User: What surface does this nanobody cover on its target, a DUF5130 family protein from Actinomycetes?

Target sequence: MRSAPRHRRLQEAELMAPGSDFSRAQRLELQRSIDLGRQICGLGFGVFIGELPAGRESAEAAHARLADPAGAVLIAADPSARTIEIVTGTHAMRVLDDRSCELAVLAMKSSFEAGDLVGGVRDAVNLLAQRARAPRVMHQDEPA

Starting nanobody: EVQLVESGGGLVQAGGSLRLSCVASGITISTRVMAWYRQPPGNERDWVATILLGITLYADSVKGRFTVSRDNAKNTLYLQMNSLEPEDTATYYCWDARNSIWGQGTLVTVSS

Computed backbone of the complex, before any changes:
């Protein structure tokens, strides 16, 4: 298995799944969601679609190989095993609660059951990115 | 093509209620992650509420006062706002996660 190059920071996250029929347009749309997600919230988003033989543990290992794991969210799906894992780094989990991640998993499961793998991943990235934004108008503990 | 059209905003006194509507076309909202956001004057957009299937999430500042719901037959998302406060003054936006598409917004002004 090939890890993403560090200087590429989750860009070109491979949308590889055996038997995948992702078109070039679908791949571009997923990459745009990843790029937009980073622009919205500052977190990196990785997407892995492929075998996760140890489930969560496999997803955690993949997350640890990202360029900046602390500020990254990995969305990992194994379509043949029908498993979905979302792994948040230590900084990412400060701005994303467990409830938001559970909702992203539910959205992906719902779309995957409808045969829309790409759409499910797009929902998850967009939802998590918008939820990870911190409001600037309150007593936010954000030292300069 | 996806379009979201918000309505139902207006001027209301503190303590009052409003119901906002978001009519969707080009998508079926029953299976989508849909959300309400608001943008107070001079500030960035803030998250208000999210709905997917039977699951709802709310910002702490509106929990207990606002309720998100939908009418699948009308393909319409609602935000019921009760016990309104001047701090709720904002333009309210409907959002579709799949396409990251916003409506045009509807202005809510809460007078003291």

Expert: It covers a mostly helical face. The target's Leu103, Leu106 and Ala107 form a hydrophobic patch under CDR2, while its Asp116 and Asp123 offer an acidic site to CDR3. Target residues Asn126, Leu127, Gln130 and Arg131 meet aromatic side chains from CDR3 and the framework. Numbering is sequential along each chain, with no antibody scheme applied. All structures and outcomes here are computed, and none has been confirmed by experiment.

User: What does Ala97→Asp do in the binder's CDR3?

Expert: It is predicted to be very harmful, so the starting design remains the parent, the one on which mutations are made. Ala97 hydrogen-bonds through its backbone to the target's Asn126. With aspartate, the nanobody cannot be placed reliably. The site may lack room for a larger, charged group, especially near the target's Asp123.

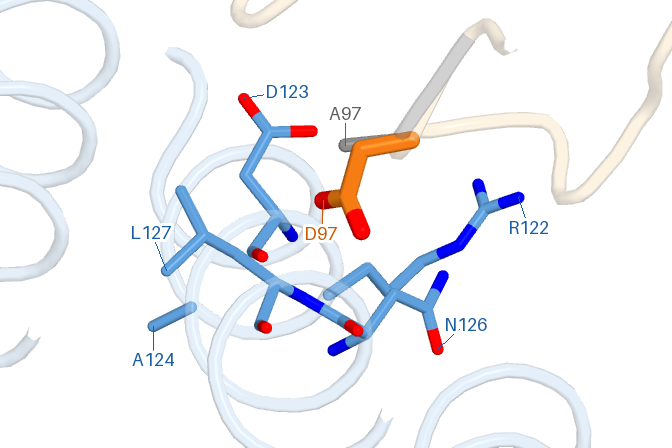
Ala97→Asp laid onto the parent's pose near target Asp123, Asn126 and Leu127, with the old side chain gray, the new one orange and target residues blue. Here and below, any dashes link polar atoms that lie close in one sampled model; the discussion ignores those that don't recur across predictions.

User: And Leu52→Val in CDR2?

Expert: This variant comes out ahead in the prediction and becomes the parent. Leucine rests against the target's Leu103, Leu106 and Ala107, and valine keeps Leu106 and Ala107. Binder Leu53 now reaches target Ser110, and binder Asp60 forms a salt bridge with target Arg99, while the binder's Val33 and Glu44 lose the target's Leu127 and Arg133, respectively. A shorter hydrophobic side chain may let the loop settle more comfortably on the helix.

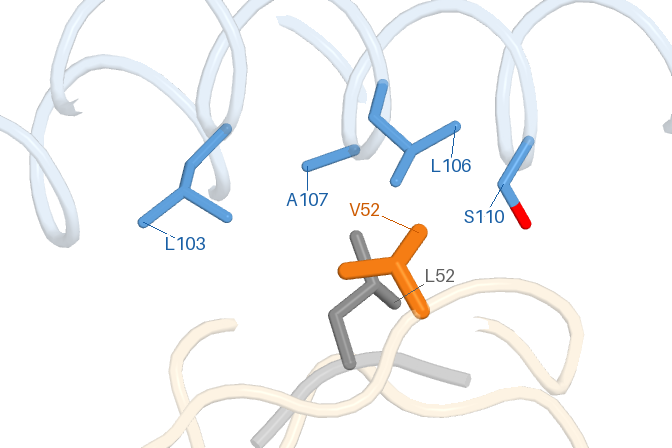
Leu52→Val beside target Leu103, Leu106, Ala107 and Ser110.

User: How about Ser100→Asn in CDR3?

Expert: It is expected to enhance affinity and is carried forward. Serine lies against the target's Asn126, whereas asparagine touches target Leu36 and hydrogen-bonds to Gln130. The amide's longer reach seems to outweigh the loss of binder Trp47's contact with target Leu103 and of a backbone hydrogen bond from binder Arg98 to Asn126.

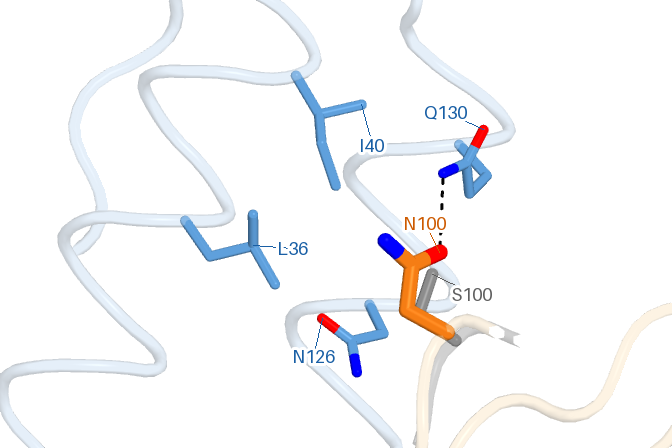
Ser100→Asn with target Leu36, Ile40, Asn126 and Gln130.

User: What happens with Tyr58→Asp in CDR2?

Expert: The mutation is predicted to be harmless but brings no gain, so the parent keeps tyrosine. Neither residue makes lasting contact with the target, which probably explains why such a different side chain is tolerated.

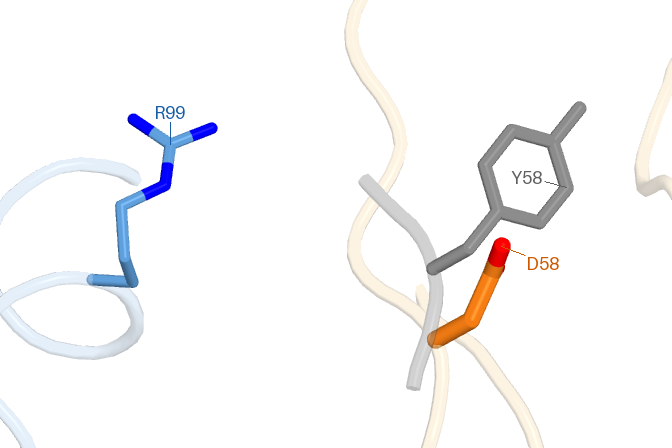
Tyr58→Asp with target Arg99.

User: What about Arg98→Tyr in CDR3?

Expert: It comes out far behind in the prediction and is dropped. Arginine forms salt bridges with the target's Asp116 and Asp123, hydrogen-bonds to Ser111 and the Gly119 backbone, and lies along Arg122. Tyrosine retains backbone hydrogen bonds and packing with Arg122 and Asp123, and adds hydrogen bonds to Arg122 and Asn126, but the salt bridges vanish and the nanobody shifts. A neutral ring apparently cannot satisfy this acidic site.

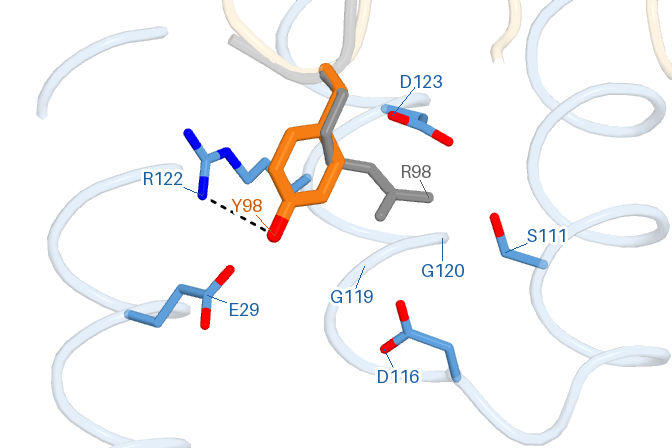
Arg98→Tyr among target Ser111, Asp116, Gly119, Arg122 and Asp123.

User: And Arg98→Gln?

Expert: Glutamine is expected to reduce affinity sharply, so Arg98 stays. In place of arginine's network, the prediction finds no dependable binding arrangement. Glutamine can donate hydrogen bonds but is shorter and uncharged, so both replacements suggest that the site needs a positive charge with long reach.

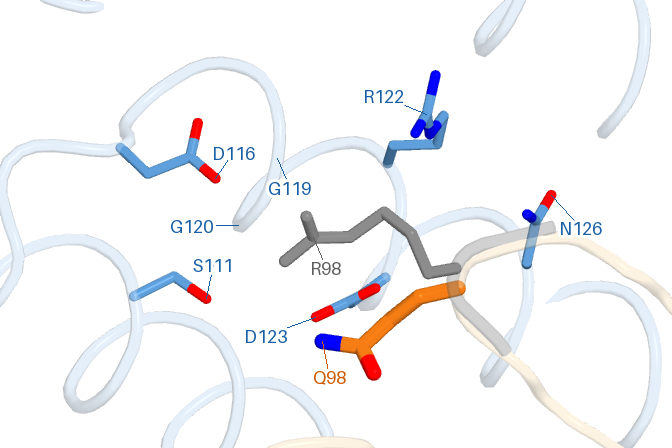
Arg98→Gln laid onto the parent's pose near target Ser111, Asp116 and Asp123.

User: What does the neighboring mutation Asn99→Lys do?

Expert: It is predicted to be strongly harmful and is not kept. Binder Asn99 only grazes the target's Arg122, and lysine brings a positive charge close to that arginine. Repulsion is the likely cost, and a new contact between binder Asn100 and target Asn126 does not make up for it.

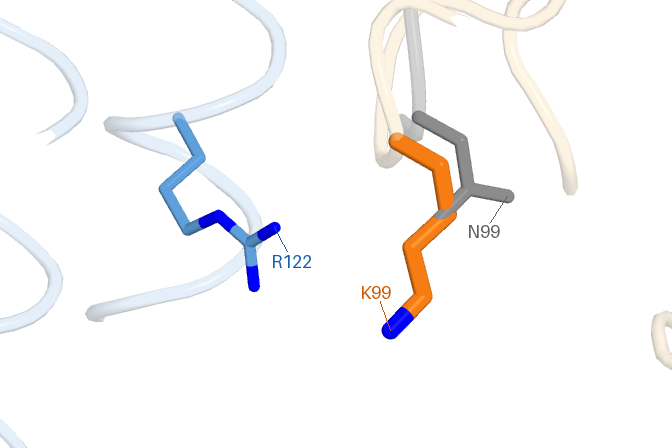
Asn99→Lys beside target Arg122.

User: How does Ala97→Lys fare?

Expert: The prediction puts it far behind the parent, which keeps alanine. Where Ala97 had its backbone bond to target Asn126, the variant yields no trustworthy complex. Since both charges fare badly here, limited space or the cost of burying a charge is a likelier cause than the sign of that charge.

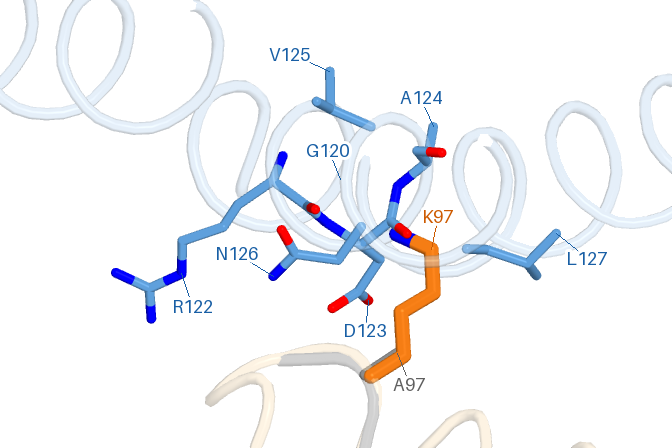
Ala97→Lys laid onto the parent's pose near target Asp123, Asn126 and Leu127.

User: What about the reversal Val52→Leu?

Expert: It is expected to reduce affinity, so valine stays. In the current parent, Val52 touches the target's Leu103, Leu106 and Ala107, while leucine meets Leu106 and Ser110. This agrees with the earlier comparison and suggests that the compact side chain fits the patch better.

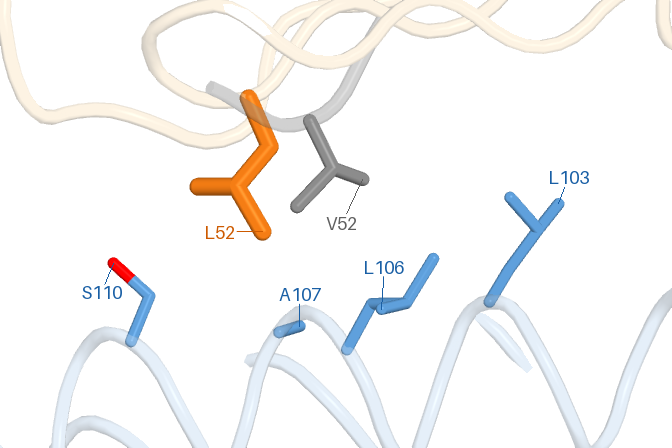
Val52→Leu beside target Leu103, Leu106, Ala107 and Ser110.

User: Suppose Ile55→Thr, Tyr58→Gln, Ala97→His and Asn100→Tyr come together?

Expert: The combination is predicted to be very harmful, and none of it is kept. In the parent, Ile55 touches target Leu106, Ala97 bonds to Asn126, Asn100 meets Leu36 and Gln130, and Tyr58 has no regular partner. The variant's placement is too uncertain to read. Histidine at 97 is a suspect, given the other replacements there, but its effect is not isolated.

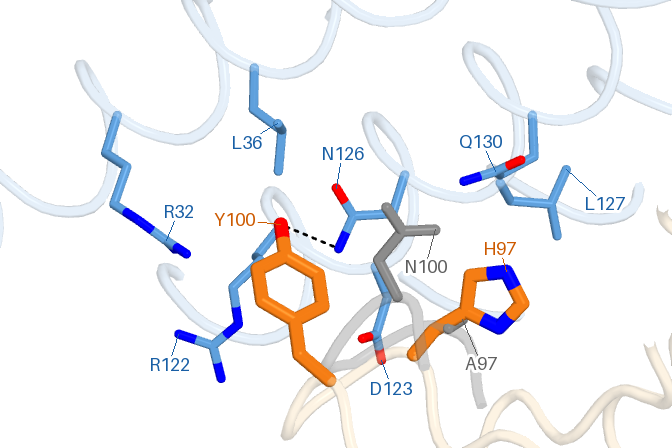
Asn100→Tyr and Ala97→His with target Leu36, Asp123, Asn126 and Gln130.

User: And Val33→Trp in CDR1?

Expert: This is expected to reduce affinity greatly, leaving the parent unchanged. Valine sits against the target's Asp123, while tryptophan gives no convincing docked structure. Its large ring may simply not fit between the two proteins.

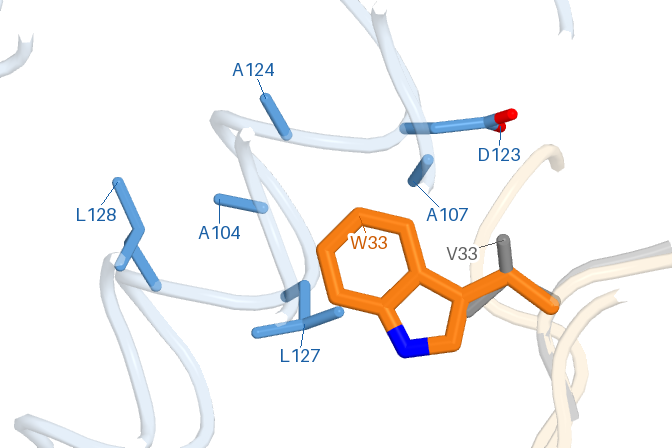
Val33→Trp laid onto the parent's pose near target Ala107, Asp123 and Leu127.

User: What about Arg32→Ala in CDR1, with Gly54→Asp, Ile55→Val and Leu57→Asp in CDR2?

Expert: Together they are predicted to be helpful, and this variant becomes the parent. Binder positions 32 and 54 make no persistent contact before or after. Val55 touches the target's Leu103 as well as Leu106, where isoleucine touched only Leu106. Asp57 keeps leucine's contact with Leu103, lies against target Arg99 and forms a salt bridge with Arg131, although it also approaches the target's like-charged Asp97. Binder Thr56 gains a backbone hydrogen bond to Arg99. An acid plausibly suits this arginine-lined edge, but no single mutation can take the credit.

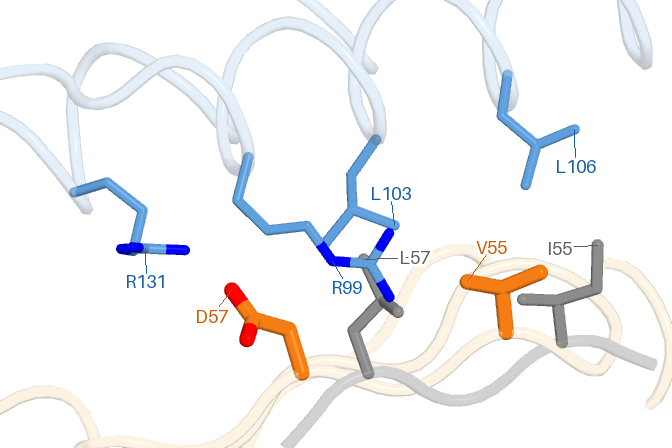
Leu57→Asp and Ile55→Val with target Arg99, Leu103, Leu106 and Arg131.

User: What does Thr56→Ile do in CDR2?

Expert: It comes out about level in the prediction, so threonine stays. The backbone hydrogen bond to target Arg99 disappears, and isoleucine finds no stable contact, which suggests that this bond contributes little.

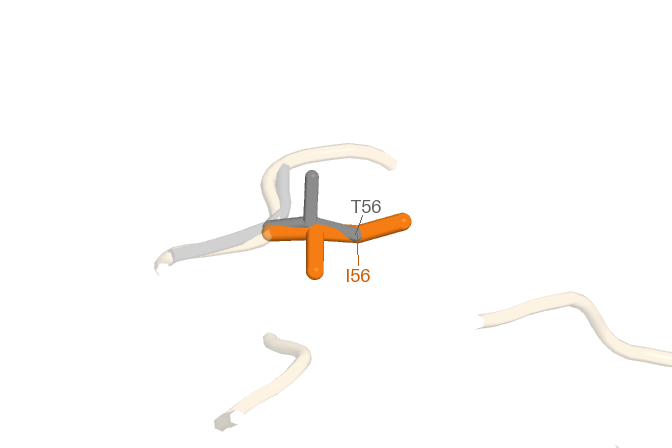
A close-up of Thr56→Ile in the binder.

User: How about Val55→Ile, Trp95→Gln, Ala97→Lys and Asn100→Ala together?

Expert: This variant falls far behind in the prediction and is set aside. The parent's Val55 covers target Leu103 and Leu106, and its Trp95 spans Asn126, Leu127 and Gln130, alongside the hydrogen bonds from binder Ala97 and Asn100. No reliable complex emerges after the mutations. Ala97→Lys was very damaging alone and could be enough, though the others may contribute.

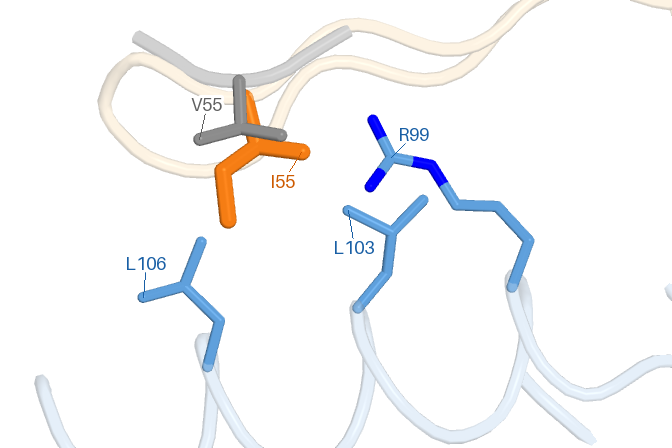
Val55→Ile laid onto the parent's pose near target Arg99, Leu103 and Leu106.

User: And Leu53→Asn, Thr56→Trp, Asp57→Gln and Trp95→Leu?

Expert: The set is expected to reduce affinity severely, so the parent stands. It alters Leu53, which touches target Leu106 and Ser110, and Thr56, which bonds to Arg99. It also removes the charge paired with target Arg131 and the ring over Leu127. The variant cannot be positioned with confidence, so the contacts do not reveal which mutation matters most.

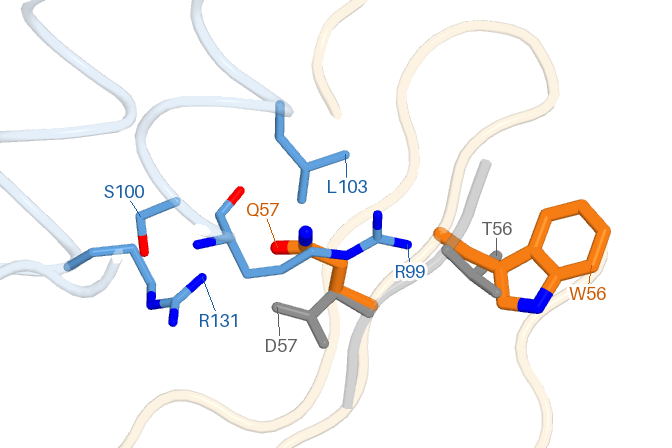
Asp57→Gln and Thr56→Trp laid onto the parent's pose near target Arg99, Leu103 and Arg131.

User: What does Val55→Ile do alone?

Expert: It is predicted to be harmless, with no advantage, and valine is retained. Both side chains touch the target's Leu103 and Leu106, although binder Val33 loses its contact with target Ala107. This position appears to accept either branched hydrophobic residue.

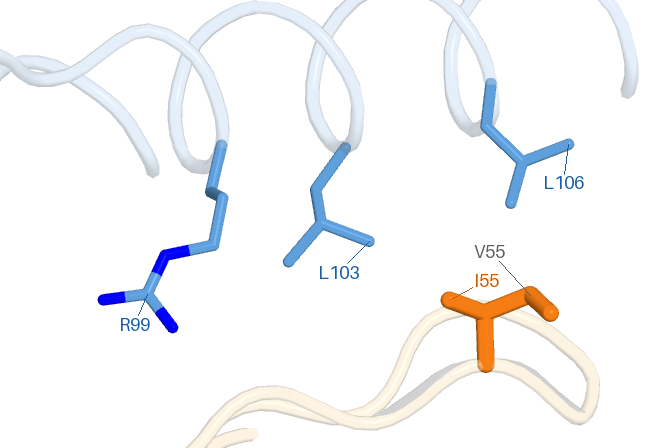
Val55→Ile beside target Arg99, Leu103 and Leu106.

User: Which design is best overall?

Expert: The one carrying Arg32→Ala, Leu52→Val, Gly54→Asp, Ile55→Val, Leu57→Asp and Ser100→Asn. It comes out far ahead of the start in the prediction, with a confidently modelled interface.

Final nanobody: EVQLVESGGGLVQAGGSLRLSCVASGITISTAVMAWYRQPPGNERDWVATIVLDVTDYADSVKGRFTVSRDNAKNTLYLQMNSLEPEDTATYYCWDARNNIWGQGTLVTVSS

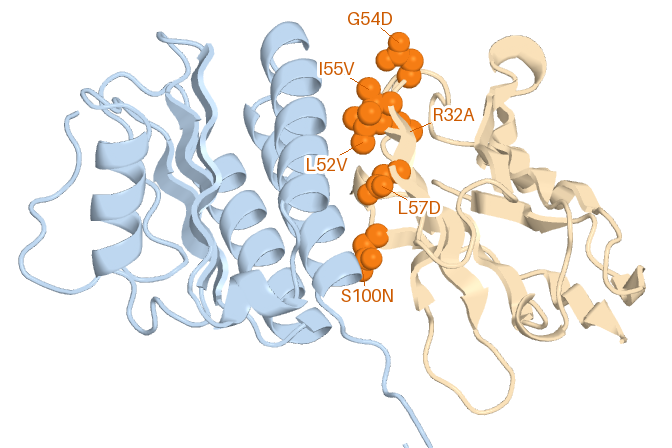
The whole final complex, with the target pale blue, the binder pale orange and side chains that differ from the start as orange spheres.

User: So what does this target want from a binder?

Expert: In CDR3, the predictions favor arginine at 98 for the target's Asp116 and Asp123, a small alanine at 97, and asparagine at 100 to reach target Gln130. The binder's Trp95, Tyr37 and Trp102 also surround Gln130, though none was changed alone.

In CDR2, they favor hydrophobic side chains over the target's Leu103, Leu106 and Ala107: valine rather than leucine at 52, and valine or isoleucine at 55, with Leu53 alongside. Aspartate at 57 pairs with target Arg131, but its support comes only from a combined variant. Binder positions 56 and 58 tolerate the single mutations tried.

The predictions argue against bulk at binder position 33, larger or charged residues at 97, losing the arginine at 98, and placing a positive charge at 99 beside the target's Arg122.